A binder for this site must fit a largely helical surface on which hydrocarbon side chains lie among acidic and basic ones. Covering the former is favorable, but burying a charge without a partner is costly. The target is a RelE/ParE family toxin of a type II toxin-antitoxin system from Planctomycetota, and the binder is a nanobody. All structures and binding outcomes here come from computation, not experiment.

Target sequence: MRFHVRTLSRADRDVHGILSYIAEHSKEGATAWARAYDNALARLEKSADSFPFAIENEYVDFEVREILFKTRRGLVYRALFTIRETTVYVLHVRGPGQNLLDENELRRPK

Starting nanobody: EVQLVESGGGVVQPGGSLRLSCVASRISFSLFQMAWYRQTPGNQRDWLATITVKGKTNYADSVKGRFTVSRDNAKNTVYLQMNSLRPEDTALYYCRDDIIDYWGQGTLVTVSS

In silico complex, binder last:
């Protein structure tokens, strides 16, 4: 089944911050990360409903799922998303060591 | 490897128009703010226009009202529409992303009387 993926403003800011941080140290690393993120979004387009619920789902009043993705260097990032009909809304992108989101940070898209 | 390729340059009369394109391979433009620059021999590259991820645009005073930047993320392409061209617009034109700092080889625009 196909989904239409939309990234929300907070997720876009998260991505820009991660890319900027990596690019200060490595152009090749930032490029690899961008490709890994694009590949994660493409996997959501194909089968977003096959990915597990995020642990944050226990703390908020709507369905939140996660997709994990990484580059060859082993650092794992997570994108938090929700599905509404055939649309995927990417809510946040989190790096390693970042805390779980709570109900004040993780909000249902309108 | 990542490549940014500018095209659409050429020779045009003053007052004419050209549309430049910038296409990326192996990386998606949708994640990046994109910008156009131009350069004449012996000078630094001058910023002309920026288009954000969300599509908001900003222009240098020298081109405002004459140039329009746009993006088509489905085609992984950024455009620069240049109208009312002047001889001083003669330059090599480049596109550039805002984060990783890739540059293309440029496309030459010549405005000759």
């Amino acid at each position: 089944m196909r989904f239409h993926v939309r990234t929300l403003s907070r997720a876009d800011r998260d991505v820009h911050g991660i890319l900027s941080y990596i690019a200060e140290h490595s152009k090749e690393g930032a490029t690899a990360w961008a490709r890994a993120y694009d590949n994660a979004l493409a996997r959501l387009e194909k089968s977003a409903d096959s990915f597990p619920f995020a642990i944050e789902n226990e703390y908020v009043d709507f369905e939140v799922r996660e997709i994990l993705f990484k580059t060859r260097r082993g650092l794992v990032y997570r994108a938090l998303f929700t599905i509404r009909e055939t649309t995927v809304y990417v809510l946040h992108v989190r790096g390693p060591g970042q805390n779980l989101l709570d109900e004040n940070e993780l909000r249902r898209p309108k | 490897e990542v490549q940014l390729v500018e095209s659409g340059g050429g020779v045009v009369q003053p007052g004419g128009s050209l549309r430049l394109s910038c296409v990326a391979s192996r990386i998606s433009f949708s994640l990046f703010q994109m910008a156009w620059y131009r350069q004449t021999p012996g000078n630094q590259r001058d910023w002309l226009a920026t288009i954000t991820v969300k599509g908001k645009t900003n222009y240098a005073d020298s081109v405002k009202g004459r140039f329009t930047v746009s993006r088509d993320n489905a085609k992984n392409t950024v455009y620069l529409q240049m109208n009312s061209l002047r001889p001083e617009d003669t330059a090599l034109y480049y596109c550039r992303d805002d984060i990783i700092d890739y540059w293309g080889q440029g496309t030459l625009v010549t405005v000759s009387s």

Residues are numbered sequentially along each chain, not by an antibody scheme. Every mutation is in the binder, and each mutant is built on and compared with the best design so far, initially the starting nanobody.

## Mutant 1: CDR1 and CDR3

Combining p.Ile27Leu, p.Ser28Asp, p.Leu31Trp and p.Tyr102Leu is predicted to impair binding severely. No reliable pose emerges. In the starting design, binder Ile27 and Tyr102 engage target Thr31, while Leu31 rests on target Ala34 and Tyr37. Tryptophan may crowd that patch, and the new aspartate may repel target Asp38, but the causes cannot be separated.

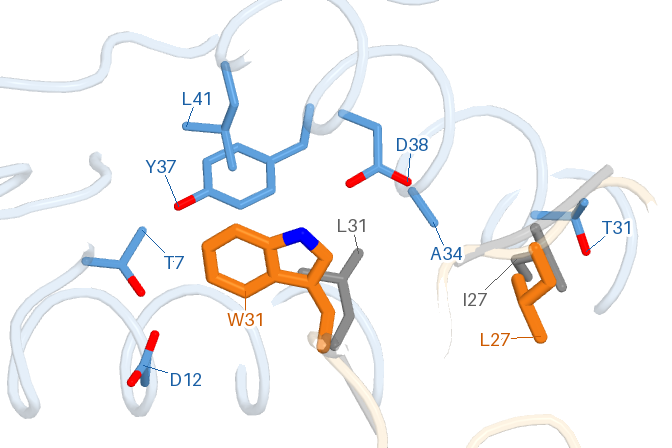
Mutations p.Leu31Trp and p.Ile27Leu are overlaid on the earlier pose near target Thr31, Ala34 and Tyr37, with old side chains gray, new ones orange and target residues blue. Here and below, any dashes link polar atoms that lie close in one sampled model; the text counts only contacts that most of the models share.

## Mutant 2: position 32

With p.Phe32Leu in CDR1, computed binding goes up. Phenylalanine packs against target Leu19, whereas the smaller leucine only grazes it, so local packing does not explain the gain. Adjustments elsewhere may: binder Ser28 meets target Ala34, the Leu31 backbone hydrogen-bonds to target His16, and Lys54 to target Thr7. Binder Arg26 leaves target Arg35, giving up a backbone hydrogen bond but escaping a like charge. This becomes the best design so far.

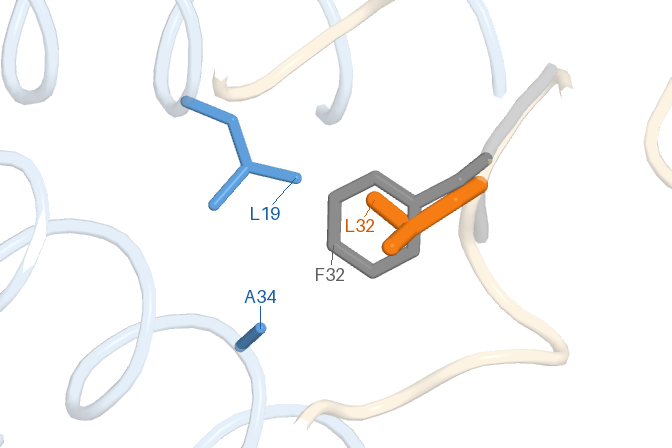
Mutation p.Phe32Leu is shown with target Leu19 and Ala34.

## Mutant 3: positions 30, 33, 98 and 99

The set p.Ser30Arg, p.Gln33Glu, p.Asp98Glu and p.Ile99Tyr is predicted to be beneficial. In CDR1, Ser30 scarcely reaches target Asp38, but the long, positive arginine forms salt bridges with target Asp38 and Glu45. In CDR3, Tyr99 covers target His16 and Leu19 as isoleucine did, and neither new glutamate makes a lasting contact. Binder Val53 now meets target Asp12, while Leu31 loses its bond to target His16. Charge pairing is a plausible source of the gain, though not isolated here. All four mutations are carried forward.

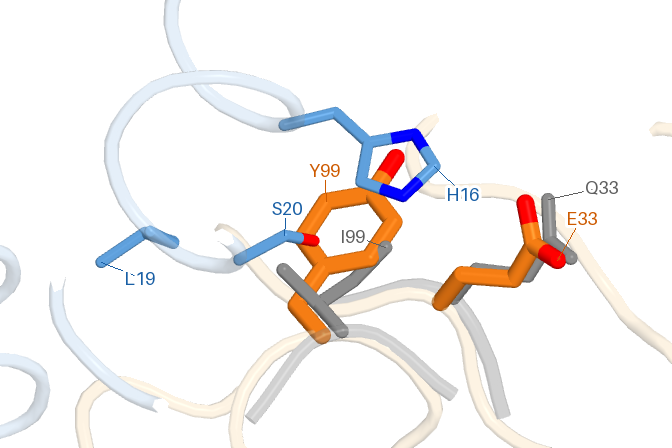
Mutations p.Ile99Tyr and p.Gln33Glu appear beside target His16, Leu19 and Ser20.

## Mutant 4: positions 30 and 54

Together, p.Arg30Ala and p.Lys54Asn score far below the best design so far. The complex cannot be placed with confidence. Alanine cannot keep the arginine's salt bridges, and in CDR2 asparagine replaces a lysine that pairs with target Asp12 and hydrogen-bonds to the side chain and backbone of target Thr7. Losing either positive charge could be responsible.

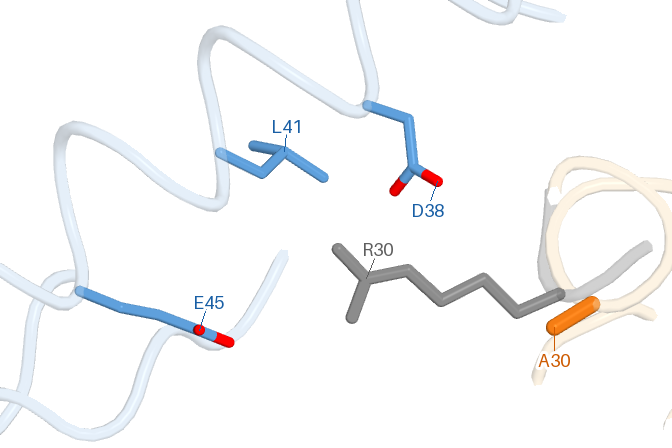
Mutation p.Arg30Ala is laid onto the earlier pose by target Asp38, Leu41 and Glu45.

## Mutant 5: positions 28, 30, 33 and 98

For p.Ser28Thr, p.Arg30Ser, p.Glu33Leu and p.Glu98Asp, the result is a large predicted loss, without a dependable pose. The binder's two glutamates have no steady partners to lose. Suspicion therefore falls on removing Arg30, or on adding a branch at Ser28, which lies against target Ala34 and Asp38.

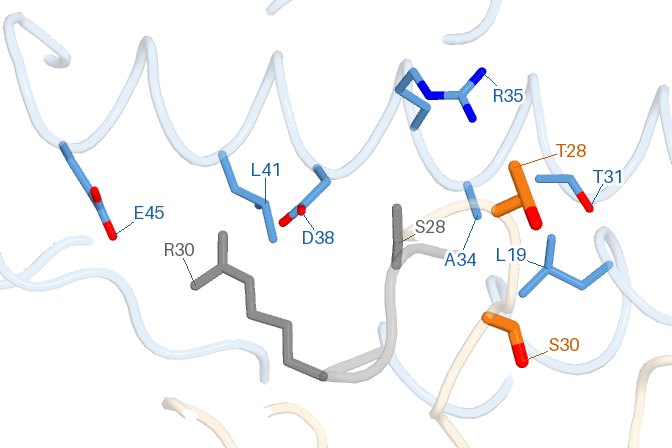
Mutations p.Arg30Ser and p.Ser28Thr are superimposed on the earlier pose near target Ala34, Asp38 and Glu45.

## Mutant 6: positions 53 and 102

The pair p.Val53Leu and p.Tyr102Phe is predicted to be neutral. Leucine makes less contact with target Asp12 than valine does. Phenylalanine still lies against target Lys27 but, lacking a hydroxyl, drops the hydrogen bond to target Thr31. Unless the two effects cancel, the ring seems more important than that bond. Neither mutation is kept.

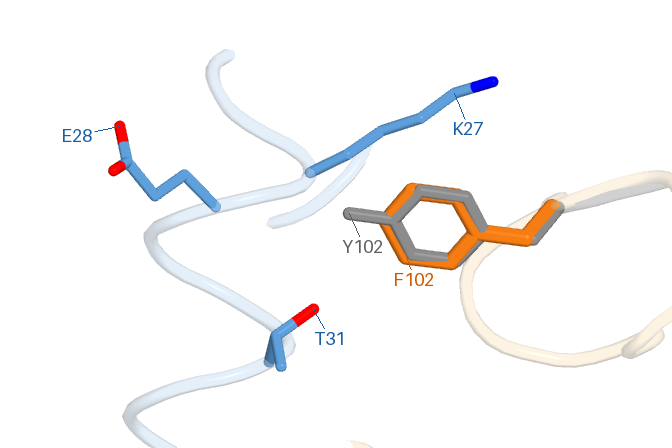
Mutation p.Tyr102Phe is shown with target Lys27, Glu28 and Thr31.

## Mutant 7: positions 32 and 101

Introducing p.Leu32Phe and p.Asp101Thr is predicted to improve binding. The restored phenylalanine packs on target Leu19 and Ala34. Threonine keeps the aspartate's hydrogen bond to target Lys27, which uses the binder's backbone and needs no acidic side chain. Binder Ile100 extends its contacts to target Ala23 and Thr31, and framework Val2 also reaches Thr31, while Ser28 leaves target Ala34.

Since leucine was favored at position 32 earlier, either the preference depends on the surrounding residues or Thr101 supplies the gain. Both mutations enter the best design so far.

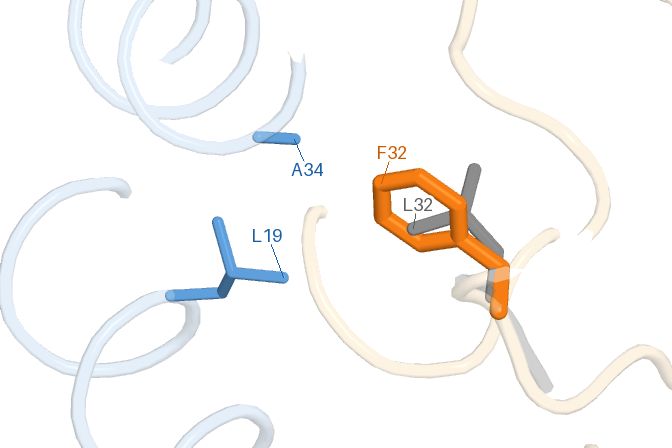
Mutation p.Leu32Phe is drawn beside target Leu19 and Ala34.

## Mutant 8: positions 98 and 100

Computed binding goes down sharply with p.Glu98Ile and p.Ile100Val. No convincing pose remains. Binder Ile100 fits against target Ala23, Ala30, Thr31 and Lys27, and the shorter valine may underfill that space. Glu98 only brushes target His16, but replacing it with a branched hydrocarbon could alter the CDR3 loop.

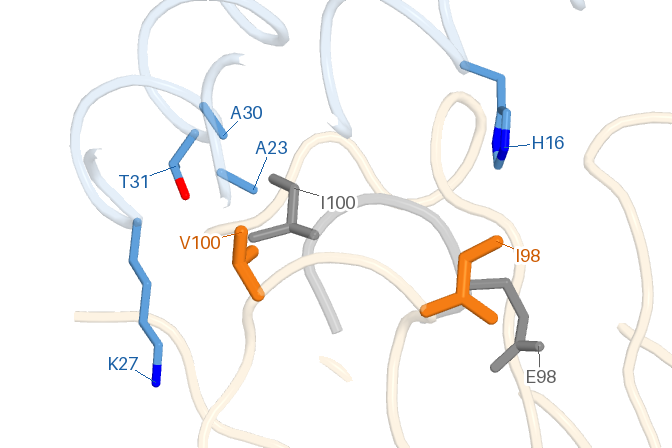
Mutations p.Ile100Val and p.Glu98Ile appear with target His16, Ala23, Lys27, Ala30 and Thr31.

## Mutant 9: position 30

On its own, p.Arg30Asn is predicted to be strongly deleterious. The binding pose becomes uncertain. Asparagine is polar but has neither the charge nor the reach to bridge target Asp38 and Glu45. This single mutation supports the inference that the design now depends on Arg30, consistent with the alanine and serine mutants.

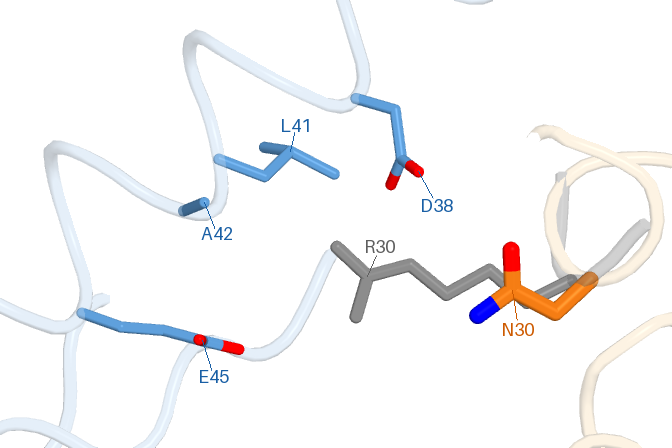
Mutation p.Arg30Asn is overlaid on the earlier pose near target Asp38 and Glu45.

## Mutant 10: positions 100 and 102

The mutant carrying p.Ile100Tyr and p.Tyr102Lys scores far below the best design so far and yields no trustworthy pose. Binder Tyr102 lies along target Lys27 and hydrogen-bonds to its backbone and to target Thr31. Lysine would replace that ring with a like charge beside Lys27, while tyrosine at position 100 may be too bulky.

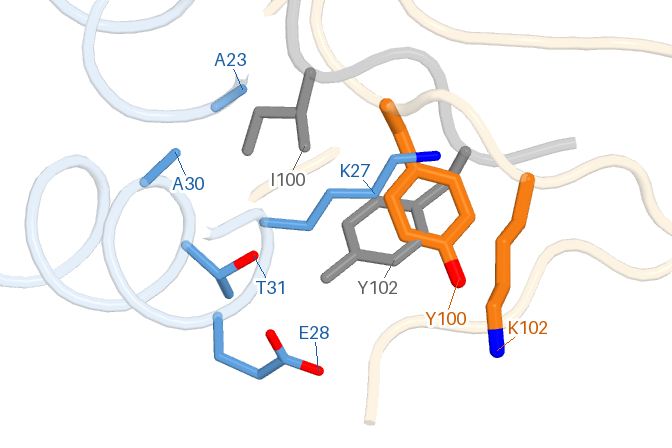
Mutations p.Ile100Tyr and p.Tyr102Lys are laid onto the earlier pose by target Ala23, Lys27, Ala30 and Thr31.

## Mutant 11: position 100

Taken alone, p.Ile100Tyr brings a large predicted loss. Again the pose is unresolved, so the previous result need not involve the lysine at all. The surface around target Ala23 and Ala30 apparently accommodates isoleucine but not a long, rigid phenol. Together with the less conclusive valine mutant, this suggests a narrow tolerance for size and shape.

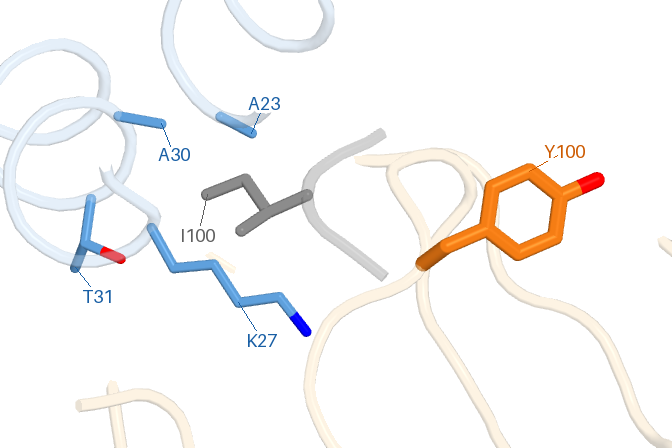
Mutation p.Ile100Tyr is superimposed on the earlier pose with target Ala23, Lys27, Ala30 and Thr31.

## Mutant 12: position 28

The mutation p.Ser28Trp is predicted to impair binding greatly. Serine sits against target Asp38, whereas tryptophan settles on target Ala34 and the binder shifts. Binder Arg30 loses its salt bridges to target Asp38 and Glu45, and Val2 leaves target Thr31. Binder Arg26 takes over those acids and Ile27 meets target Tyr37, evidently without compensating. The large indole probably does not fit the original arrangement.

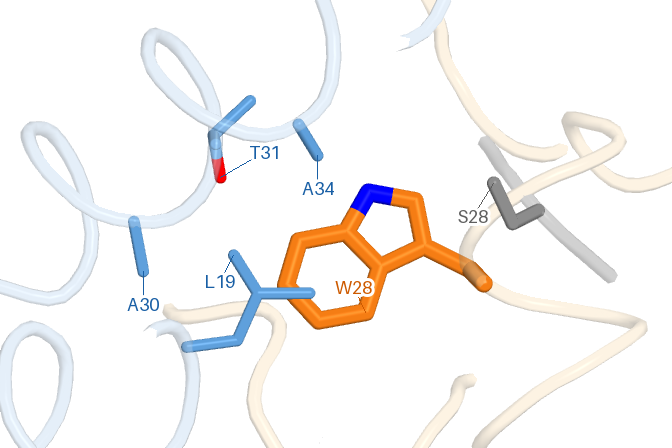
Mutation p.Ser28Trp is shown near target Leu19, Ala30, Thr31 and Ala34, with the old binder laid onto the new pose.

## Mutant 13: positions 28, 53, 98 and 99

With p.Ser28Ala, p.Val53Ala, p.Glu98Thr and p.Tyr99His, computed binding falls steeply, and no pose is well defined. Binder Tyr99 covers target His16 and Leu19, its backbone hydrogen-bonding to target Ser20. The smaller, more polar histidine may cover this patch poorly. Val53 and Glu98 have only marginal contacts, but they or the loss of the Ser28 hydroxyl could contribute.

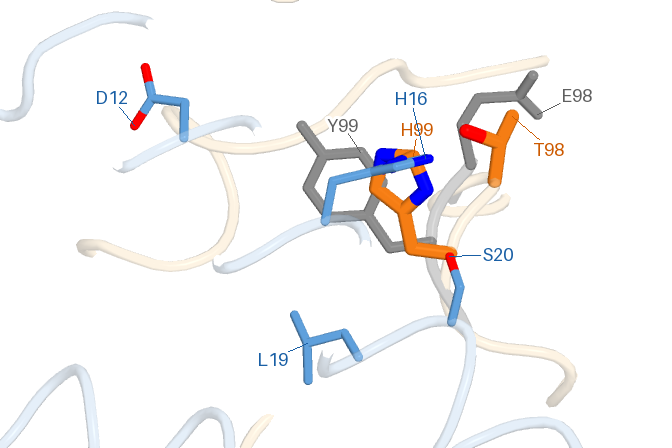
Mutations p.Tyr99His and p.Glu98Thr appear with target Asp12, His16, Leu19 and Ser20.

## Mutant 14: positions 99 and 102

Making p.Tyr99Gln and p.Tyr102Arg together is predicted to be highly deleterious. The binder finds no secure placement. Both CDR3 tyrosines give way to flexible polar chains: glutamine offers little hydrophobic surface to target Leu19, and arginine may repel target Lys27. Their separate costs are unknown.

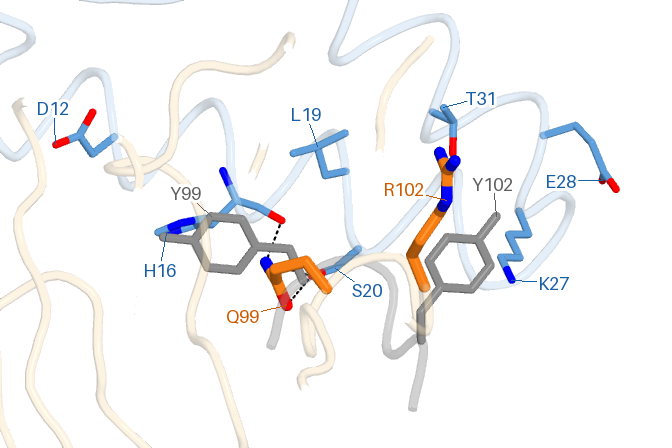
Mutations p.Tyr99Gln and p.Tyr102Arg are drawn with target His16, Leu19, Lys27 and Thr31.

## Mutant 15: position 99

The single mutation p.Tyr99Leu scores below the best design so far. Leucine still packs on target His16 and Leu19, but the backbone hydrogen bond to target Ser20 disappears. Binder Ile100 also loses target Ala23, Tyr102 its bond to the target Lys27 backbone, and Leu31 its contact with target Asp38, although Ser28 regains target Ala34. Tyrosine thus seems to help seat the loops in a way that hydrophobicity alone does not.

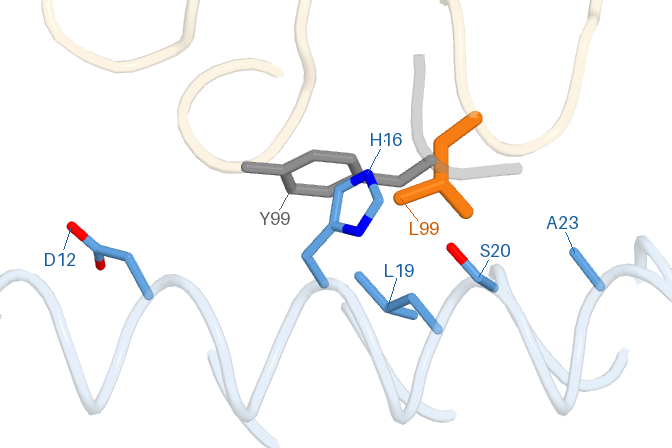
Mutation p.Tyr99Leu is shown with target His16, Leu19, Ser20 and Ala23.

## Mutant 16: CDR2 and CDR3

A large predicted loss follows p.Lys54Tyr, p.Glu98Phe, p.Tyr99Arg and p.Tyr102Thr. No credible pose is obtained. Tyrosine cannot replace the salt bridge from binder Lys54 to target Asp12, arginine brings charge toward target Leu19, and threonine lacks the ring that lies on target Lys27. Any of these, or the added bulk at position 98, could be responsible.

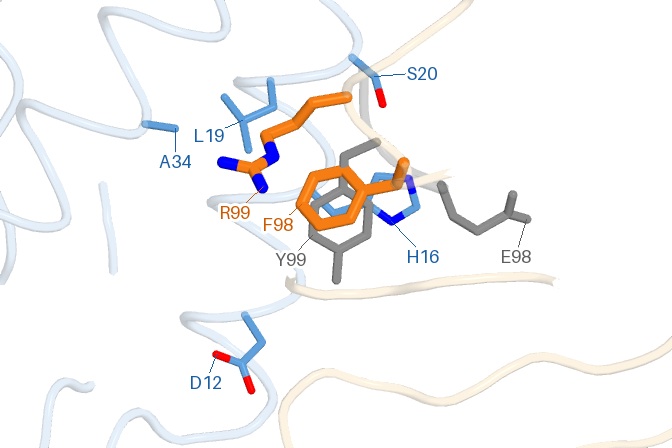
Mutations p.Tyr99Arg and p.Glu98Phe are overlaid on the earlier pose near target Asp12, His16, Leu19 and Ser20.

## The overall best design

Mutant 7 is the best overall, with a confidently modelled interface and predicted binding far above that of the starting nanobody. It carries p.Ser30Arg, p.Gln33Glu, p.Asp98Glu, p.Ile99Tyr and p.Asp101Thr, with position 32 back to phenylalanine.

Final nanobody: EVQLVESGGGVVQPGGSLRLSCVASRISFRLFEMAWYRQTPGNQRDWLATITVKGKTNYADSVKGRFTVSRDNAKNTVYLQMNSLRPEDTALYYCRDEYITYWGQGTLVTVSS

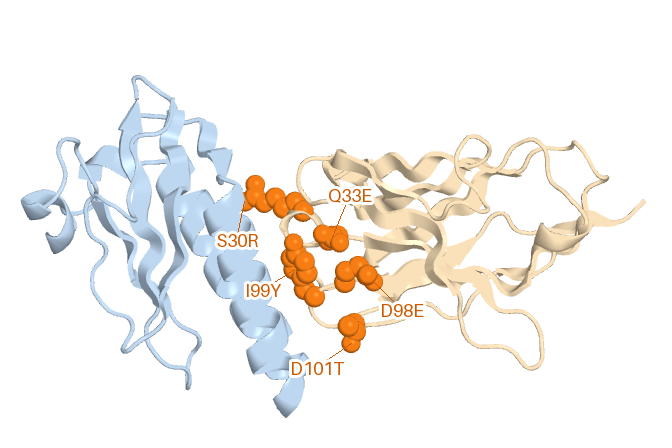
The whole final complex is shown with the target pale blue, the binder pale orange and side chains that differ from the start as orange spheres.

## What this target wants

The predictions favor hydrophobic packing flanked by long, positive side chains. Single mutations give the firmest evidence for binder Arg30 against target Asp38 and Glu45, Tyr99 over target His16 and Leu19, and Ile100 against target Ala23, Lys27, Ala30 and Thr31.

Less directly, they favor binder Lys54 beside target Thr7 and Asp12, Leu31 on target Ala34 and Tyr37, and an aromatic ring at position 102 along target Lys27, where the hydroxyl appears optional. Position 32 takes a hydrophobic residue near target Leu19, with the choice possibly depending on context. Position 101 binds through its backbone and accepts neutral threonine.

The models argue against short, neutral residues at binder position 30, bulky rings at 28 or 100, and giving up tyrosine at 99. Polar replacements at 99 and positive charge at 102 also look unfavorable, though these appear only in combination with other mutations.